Editing an antibody Fv against a Cytophagales ferredoxin-type protein

The target was a 2Fe-2S ferredoxin-type domain-containing protein from Cytophagales, or possibly one domain of it. The site covered an acidic stretch of strands and loop, a short helix, and neighbouring segments carrying several arginines.

Target sequence: MFMETRNINFTLVIGQEEFMIQTSRNQYHSLMTLIADRFNLADFGLCSGMGSCGTCDVEMDGESALGCEITVNDSLANTRIVVDKQLISIY

Starting Fv: VH: QVQLVQSGAEVKKPGASVKVSCKASGYTFTRRSISWVRQAPGQGLEWMGWINPKRGRTSYNQKLQGRVTMTTDTSTSTAYMELRSLRSDDTAVYYCARRLGVDIPAFAYWGQGTLVTVSS VL: DIVMTQSPDSLAVSLGERATINCKSSQSFIDEYDGSSRLTWYQQKPGQPPKLLIYWASTRESGVPDRFSGSGSGTDFTLTISSLQAEDVAVYYCQSEYEGIYTFGQGTKLEIK

A model of the two together, with the target as the first chain:
Amino acid sequence: MFMETRNINFTLVIGQEEFMIQTSRNQYHSLMTLIADRFNLADFGLCSGMGSCGTCDVEMDGESALGCEITVNDSLANTRIVVDKQLISIY
Amino acid sequence: QVQLVQSGAEVKKPGASVKVSCKASGYTFTRRSISWVRQAPGQGLEWMGWINPKRGRTSYNQKLQGRVTMTTDTSTSTAYMELRSLRSDDTAVYYCARRLGVDIPAFAYWGQGTLVTVSS
Amino acid sequence: DIVMTQSPDSLAVSLGERATINCKSSQSFIDEYDGSSRLTWYQQKPGQPPKLLIYWASTRESGVPDRFSGSGSGTDFTLTISSLQAEDVAVYYCQSEYEGIYTFGQGTKLEIK
């Protein structure tokens, strides 16, 4: 039992659809991994490198960022994450 | 080292438009969004919107939707805010501002301000 | 839509005394994290743009004197100046951010008594 078992809530926008995401701090290595685990997106998260390929691009509260470089932590809480990729299905 | 330098003061008549520029330096322009904030004389601060230069995406204050357009010119590292159909209550100092960091929702860098006066 | 309400609208405090400015959000943020909130404090002097003082409710920006502190969570936030200096005369604004939307409080004017 960890003392810091806190949930992180944020809004994920894919195309015209909004999703409320709830996760714990250590469930995923990065925002990219979270998105790829929960959503089947065209051309997202294909690069395992240092973010050079651009397939993990997101917009966090209006700021450009790489999802592979965003840690799932407190700074993600209450943000709006926009992914400009086609949603194929939800896992 | 980050600097935001704005265009000079403007005097406009009601019904006209104004376009204020904000030239950025000291960072990679396309990696950070620019917000615009205005302040009427003797009044508080009002957020107007932001533009993300990488894809040109914008978000505008609902009160200004339909009258404001924000654009960028990445070749000159310059952001623009155009406000149309000006009214006397649009008289204000207009600031451009940039967040401290991508994950820090606080404006650390501000332009010097541009006074726009709307009078007949 | 979020409304940020500051109190008081103005106050006068003697040099060296404690000044307290309150900010209340119309919307509660559930604070399930390290106590931080997306709440920012600014100082503004006449003819100048606002200056960032505190972000994440309680984190001082670089170069801000330690007499400035922020506290609070949920809907109620406080800016405290522990020992007022002459150069602290200004208008102070709180600001929230929620999903890329920014809202400022109406401001609090601080004067020397």
């Amino acid at each position: 039992m960890f003392m810091e078992t806190r949930n992180i809530n944020f809004t994920l926008v894919i195309g015209q659809e909004e999703f409320m995401i709830q996760t714990s701090r250590n469930q995923y290595h990065s925002l990219m991994t979270l998105i790829a685990d929960r959503f089947n997106l065209a051309d997202f998260g294909l690069c395992s490198g240092m973010g050079s390929c651009g397939t993990c691009d997101v917009e966090m509260d209006g700021e450009s960022a790489l999802g592979c470089e965003i840690t799932v932590n407190d700074s993600l809480a209450n943000t709006r994450i926009v992914v400009d990729k086609q949603l194929i299905s939800i896992y | 080292q980050v600097q935001l330098v704005q265009s000079g003061a403007e005097v406009k008549k009601p019904g006209a438009s104004v376009k204020v520029s904000c030239k950025a330096s000291g960072y990679t322009f396309t990696r950070r969004s620019i917000s615009w904030v205005r302040q009427a004389p003797g009044q508080g601060l009002e957020w107007m919107g932001w533009i993300n230069p990488k894809r040109g995406r914008t978000s505008y204050n609902q009160k200004l939707q339909g009258r404001v357009t924000m654009t960028t010119d990445t070749s000159t590292s310059t952001a623009y805010m155009e406000l149309r159909s000006l009214r006397s209550d649009d008289t204000a100092v207009y600031y451009c501002a940039r967040r401290l960091g991508v994950d820090i929702p606080a404006f650390a860098y501000w332009g010097q301000g541009t006074l726009v006066t709307v009078s007949s | 839509d979020i409304v940020m309400t500051q109190s008081p609208d103005s106050l006068a405090v003697s040099l060296g005394e404690r000044a307290t400015i309150n900010c209340k959000s119309s919307q509660s943020f559930i604070d399930e994290y390290d106590g931080s909130s997306r709440l920012t404090w600014y100082q503004q002097k006449p003819g100048q743009p606002p200056k960032l003082l505190i972000y994440w409710a309680s984190t001082r920006e670089s170069g801000v004197p330690d007499r400035f502190s922020g506290s609070g969570s949920g809907t109620d936030f406080t800016l405290t100046i522990s020992s007022l200096q002459a150069e602290d005369v200004a208008v102070y604004y709180c600001q929230s951010e929620y999903e890329g939307i920014y809202t400022f409080g109406q401001g609090t004017k601080l004067e020397i008594k």

Every structure and outcome here was computed, and none was checked by experiment. Numbering is sequential along each chain rather than following an antibody scheme.

In the starting model, the heavy chain gathered around the target's Glu59, Gly62 and Glu63. The light chain reached the target's Arg6, Asp74 and Arg80, and both chains met its Asp61.

One would expect the variant with asparagine in place of heavy-chain Arg32 and leucine in place of light-chain Arg38 to bind far more weakly than the starting design. Heavy-chain Arg32 had only grazed the target's Glu63, whereas light-chain Arg38, in CDR-L1, had formed a salt bridge with the target's Asp61 and a hydrogen bond to its Ser75 backbone. Leucine's side chain can make neither, so it seemed the likelier culprit, but the edits came together and the variant could not be placed reliably on the target. Both were dropped.

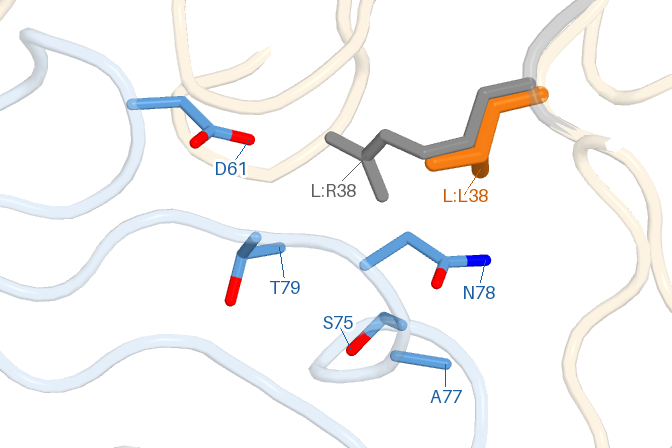
Leucine (orange) in place of light-chain Arg38 (gray), laid onto the earlier pose, with target residues including Asp61 and Ser75 in blue. Throughout, dashed lines are the polar contacts of just the one model drawn; the discussion ignores those that don't recur across predictions.

Swapping in glutamine in place of light-chain Glu97 gave a stronger predicted binder. This CDR-L3 glutamate had pressed its negative charge against the target's Asp61. Glutamine kept the packing and formed a hydrogen bond to that aspartate, probably turning a repulsion into an attraction with almost no change in size. Light-chain Arg38 lost its salt bridge to the target's Asp61 but gained a hydrogen bond to the target's Ala77 backbone. This variant became the running best.

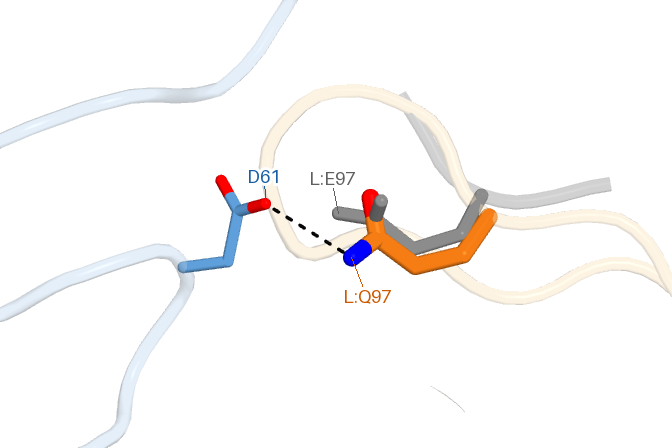
Glutamine in place of light-chain Glu97, beside the target's Asp61.

The sequence containing asparagine in place of light-chain Asp31 and glutamine in place of light-chain Glu99 was predicted to bind more tightly than the running best. Light-chain position 31 only skimmed the target before and after. In CDR-L3, the new glutamine gave up a salt bridge with the target's Arg80, yet still packed against it, kept the hydrogen bond to the target's Thr11 and added packing on its Thr79. Shedding negative charge may have suited this acidic site, though neither edit could be credited alone. Both were carried forward with light-chain Gln97.

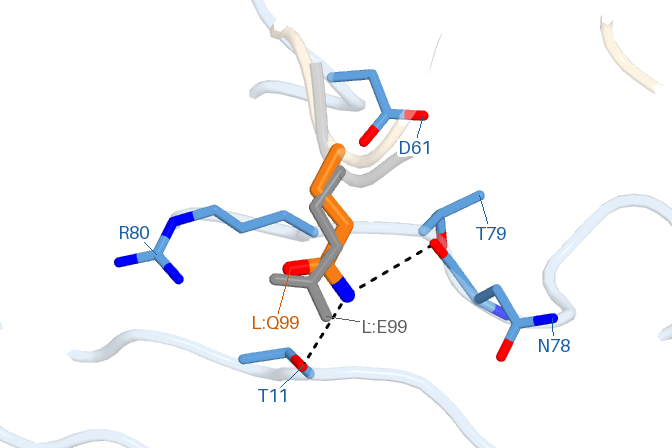
Glutamine in place of light-chain Glu99, near the target's Thr11, Thr79 and Arg80.

The binder bearing tryptophan in place of light-chain Gln97 was modelled as engaging the target far less tightly than the running best. The ring lay against the target's Asp61, Asn78 and Thr79, but the glutamine's hydrogen bond was gone. Heavy-chain Trp50 and light-chain Gln99 also lost packing, which suggested that the bulk disturbed the surrounding fit. A new salt bridge from heavy-chain Arg99 to the target's Asp61 evidently did not compensate, and the edit was discarded.

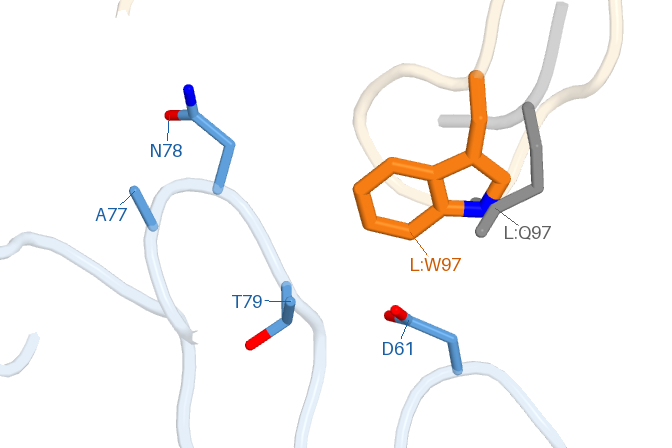
Tryptophan in place of light-chain Gln97, with the target's Asp61, Asn78 and Thr79.

With valine in place of light-chain Asn31 and aspartate in place of light-chain Tyr33, the predicted complex was about as tight as the running best's. The valine stayed peripheral. The aspartate exchanged tyrosine's packing on the target's Arg6 for salt bridges with its Arg6 and Arg25, but also sat near its negatively charged Asp74. Attraction and repulsion may have cancelled, and the running best stood.

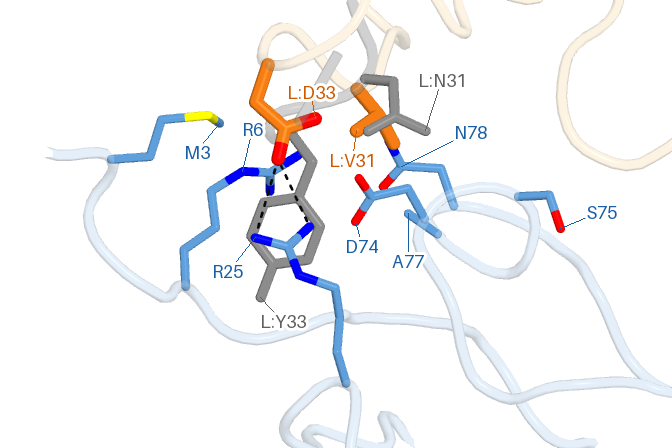
Valine and aspartate in place of light-chain Asn31 and Tyr33, near the target's Arg6, Arg25 and Asp74.

I'd call arginine in place of heavy-chain Trp50, together with alanine in place of light-chain Tyr33, neutral for predicted binding. In CDR-H2, the arginine kept tryptophan's contact with the target's Gly62 but lost that with Glu59, while the alanine made no lasting contact. Heavy-chain Arg57 gained a salt bridge to the target's Asp84 as heavy-chain Arg99 lost one to its Glu63. Neither aromatic ring appeared essential in this combination, and neither edit was kept.

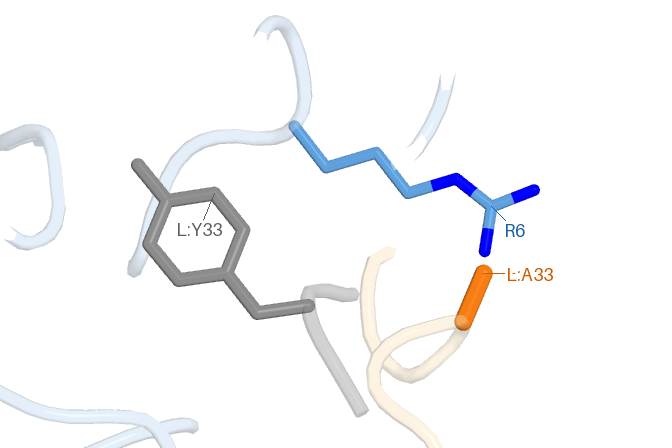
Alanine in place of light-chain Tyr33 near the target's Arg6, with the old binder laid onto the new pose.

One would expect the variant with glycine in place of light-chain Glu32 to bind about as tightly as the running best. The glutamate had no stable hold on the target, so there was probably little to lose, and glycine merely brushed the target's Asp74 and Ala77. Light-chain Asp34 no longer sat close to that Asp74, and light-chain Gln99 gained a hydrogen bond to the target's Thr79 backbone, without a net benefit. The glutamate stayed.

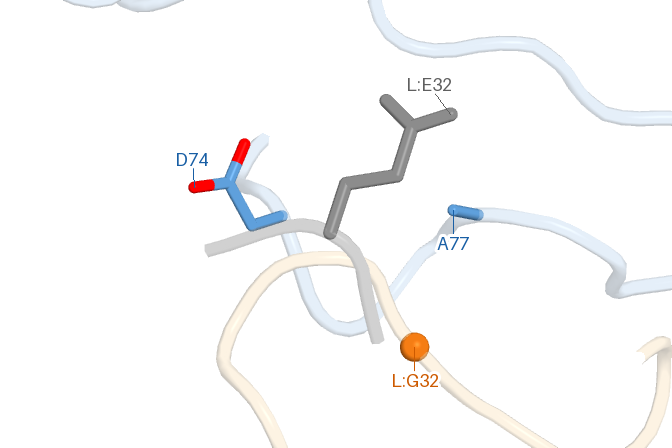
Glycine in place of light-chain Glu32 near the target's Asp74 and Ala77, with the old binder laid onto the new pose.

Putting histidine in place of light-chain Gln99 left a much weaker predicted binder. Histidine kept the hydrogen bond to the target's Thr11, packed on its Phe10, Thr11 and Asn78, and bonded to the backbone at Asn78 and Thr79. Glutamine's packing on the target's Thr79 and Arg80 disappeared, and salt bridges elsewhere rearranged. These contacts did not readily explain so large a drop, a reminder that a busier interface need not be a better one. The edit was rejected.

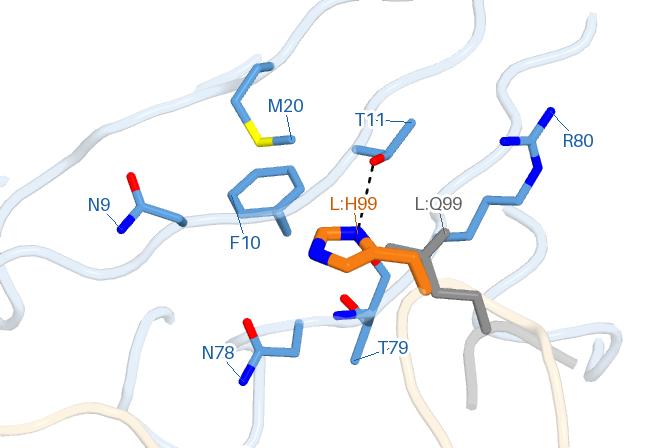
Histidine in place of light-chain Gln99, among the target's Phe10, Thr11, Asn78, Thr79 and Arg80.

The sequence containing leucine in place of light-chain Ile30 had essentially unchanged predicted affinity. Both side chains only grazed the target's Asn78, so exchanging similar hydrophobic residues at the rim presumably mattered little. Isoleucine was retained.

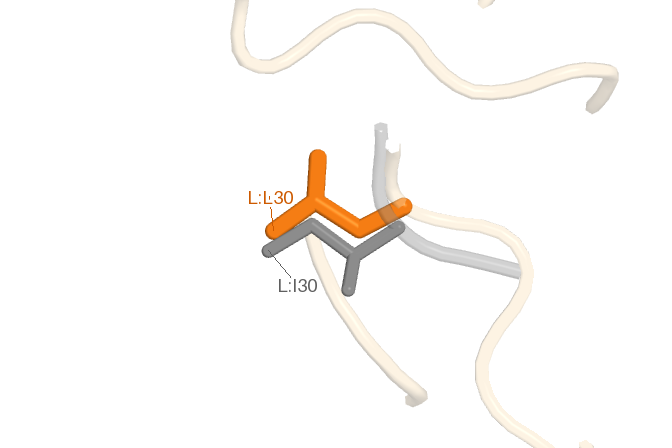
Leucine in place of light-chain Ile30, with no target residue close enough to be drawn.

The binder bearing asparagine in place of heavy-chain Trp50 and lysine in place of light-chain Tyr33 was predicted to engage the target about as tightly as the running best. The asparagine hardly reached the target's Gly62, and the lysine found no steady partner. Heavy-chain Ser33 traded its hydrogen bond to the target's Gly62 backbone for one to Glu63, and heavy-chain Arg57 gained a salt bridge with the target's Asp84. Such adjustments may have covered for the lost packing. Neither edit was carried forward.

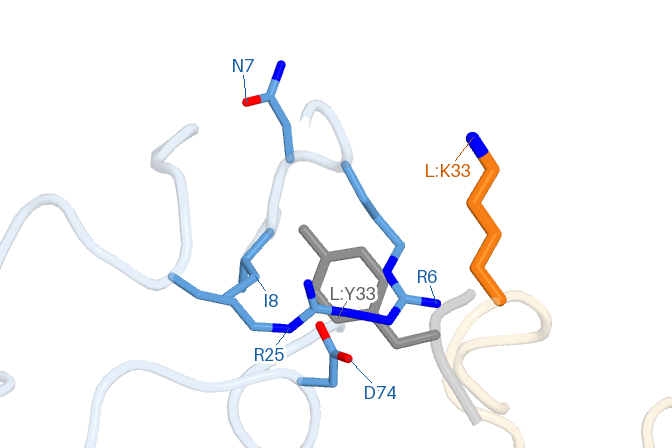
Lysine in place of light-chain Tyr33, with the target's Arg6, Arg25 and Asp74.

With asparagine in place of both heavy-chain Ser33 and heavy-chain Trp50, the modelled complex was far looser than the running best's. In CDR-H1, Asn33 kept serine's hydrogen bonds to the target's Gly62 and Glu63 and packed on Glu63, while heavy-chain Arg99 lost its own packing there. Heavy-chain Asn50 made no lasting contact. Since it had been tolerated in the previous variant, I suspected crowding by heavy-chain Asn33, or an effect of the pair. Both edits were dropped.

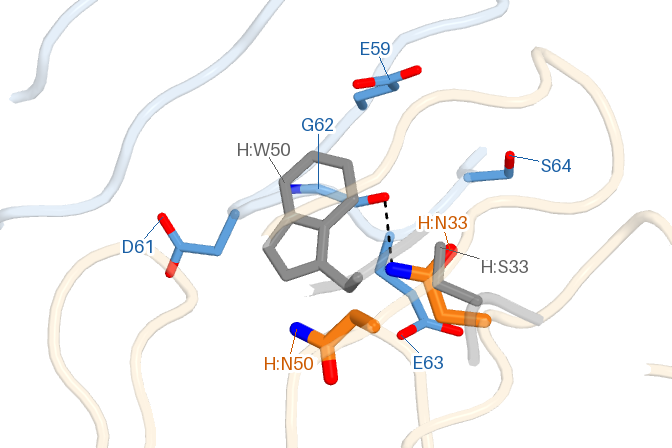
Asparagines in place of heavy-chain Ser33 and Trp50, facing the target's Glu59, Gly62 and Glu63.

I'd call lysine in place of heavy-chain Arg57, together with valine in place of light-chain Tyr33, a loser for predicted binding. The lysine retained arginine's packing and salt bridge with the target's Glu59, and the valine touched the target's Asp74 as well as Arg6, so the contacts offered no clear explanation. Given the tolerance at light-chain position 33, arginine's broader charged group may have mattered, but that edit was never isolated. The running best remained.

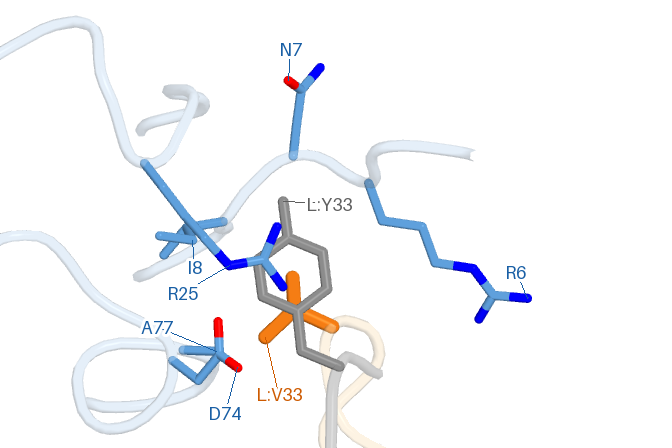
Valine in place of light-chain Tyr33, near the target's Arg6 and Asp74.

One would expect the variant with only aspartate in place of light-chain Tyr33 to bind about as tightly as the running best. It lost the packing on the target's Arg6 and sat near the like charge of its Asp74, this time without salt bridges. The similar outcome with and without those bridges suggested that this position contributed little either way. Tyrosine stayed.

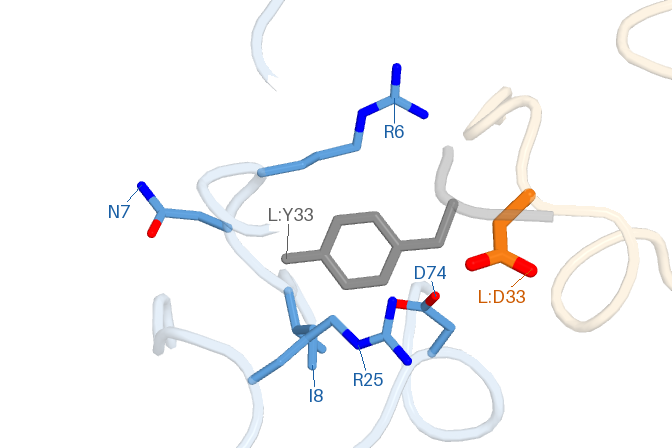
Aspartate in place of light-chain Tyr33, with the target's Arg6, Arg25 and Asp74.

With serine swapped in for light-chain Tyr33, the binder ended up with much the same computed affinity as the running best. The small side chain gave up the target's Arg6 and only skimmed its Ala77, again implying that the ring was dispensable. The edit was not kept.

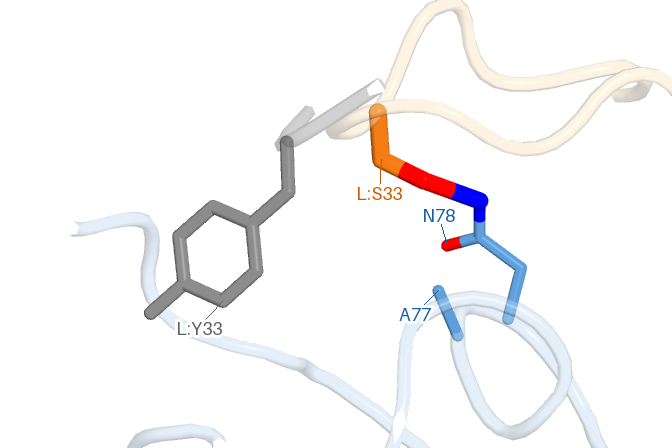
Serine in place of light-chain Tyr33 near the target's Ala77 and Asn78, with the old binder laid onto the new pose.

The sequence containing asparagine in place of heavy-chain Ser33 and aspartate in place of light-chain Gly100 was predicted to bind more loosely than the running best. The asparagine again kept serine's hydrogen bonds and packed on the target's Glu63, but heavy-chain Arg99 lost its salt bridge there, and heavy-chain Trp50 and Asn52 lost contacts with the target's Glu59. The aspartate, like the glycine, scarcely met the target's Asp61, though it brought negative charge nearby. Either edit could have been responsible, and both were discarded.

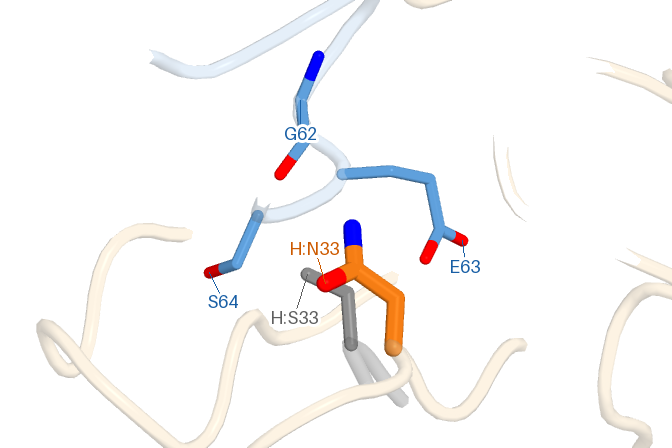
Asparagine in place of heavy-chain Ser33, beside the target's Gly62, Glu63 and Ser64.

The binder bearing tyrosine in place of light-chain Gln97 was expected to engage the target far less tightly than the running best. Like tryptophan, tyrosine packed against the target's Asp61 without hydrogen bonding to it. Heavy-chain Trp50 lost its packing on the target's Glu59, and light-chain Tyr33 and Arg38 also lost contacts, again suggesting that a large ring fitted poorly here. Glutamine was retained.

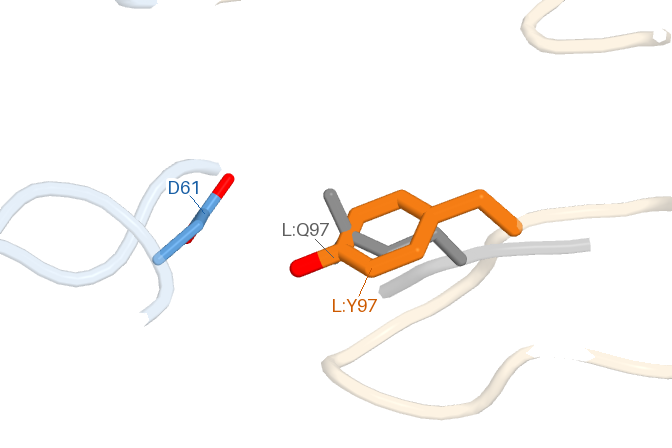
Tyrosine in place of light-chain Gln97, beside the target's Asp61.

The overall best design carried three light-chain edits: asparagine in place of Asp31, and glutamine in place of both Glu97 and Glu99. It was predicted to bind far better than the starting Fv, with moderate confidence in the modelled interface.

Final Fv: VH: QVQLVQSGAEVKKPGASVKVSCKASGYTFTRRSISWVRQAPGQGLEWMGWINPKRGRTSYNQKLQGRVTMTTDTSTSTAYMELRSLRSDDTAVYYCARRLGVDIPAFAYWGQGTLVTVSS VL: DIVMTQSPDSLAVSLGERATINCKSSQSFINEYDGSSRLTWYQQKPGQPPKLLIYWASTRESGVPDRFSGSGSGTDFTLTISSLQAEDVAVYYCQSQYQGIYTFGQGTKLEIK

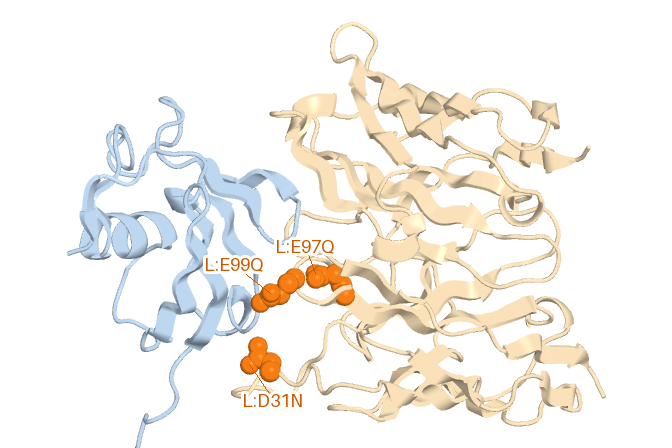
The final complex, with the target pale blue, the binder pale orange and the side chains that differ from the start as orange spheres.

Overall, the predictions favored neutral amides over acids in CDR-L3. The clearest case was light-chain Gln97, hydrogen bonded to the target's Asp61, while light-chain Gln99 lay against the target's Thr11, Thr79 and Arg80. The favored design also kept basic heavy-chain residues opposite the target's acids: Lys54 with Asp57, Arg55 with Asp84, Arg57 with Glu59 and Arg99 with Glu63, although only Arg57 was ever edited. Paired edits argued, less directly, for keeping that arginine, light-chain Arg38 and a small serine at heavy-chain position 33.

Light-chain positions 30 to 33 offered room for variation, and heavy-chain Trp50 was replaceable in some combinations. The things to avoid, on these predictions, were an acid or a large aromatic ring at light-chain position 97, and histidine at light-chain position 99.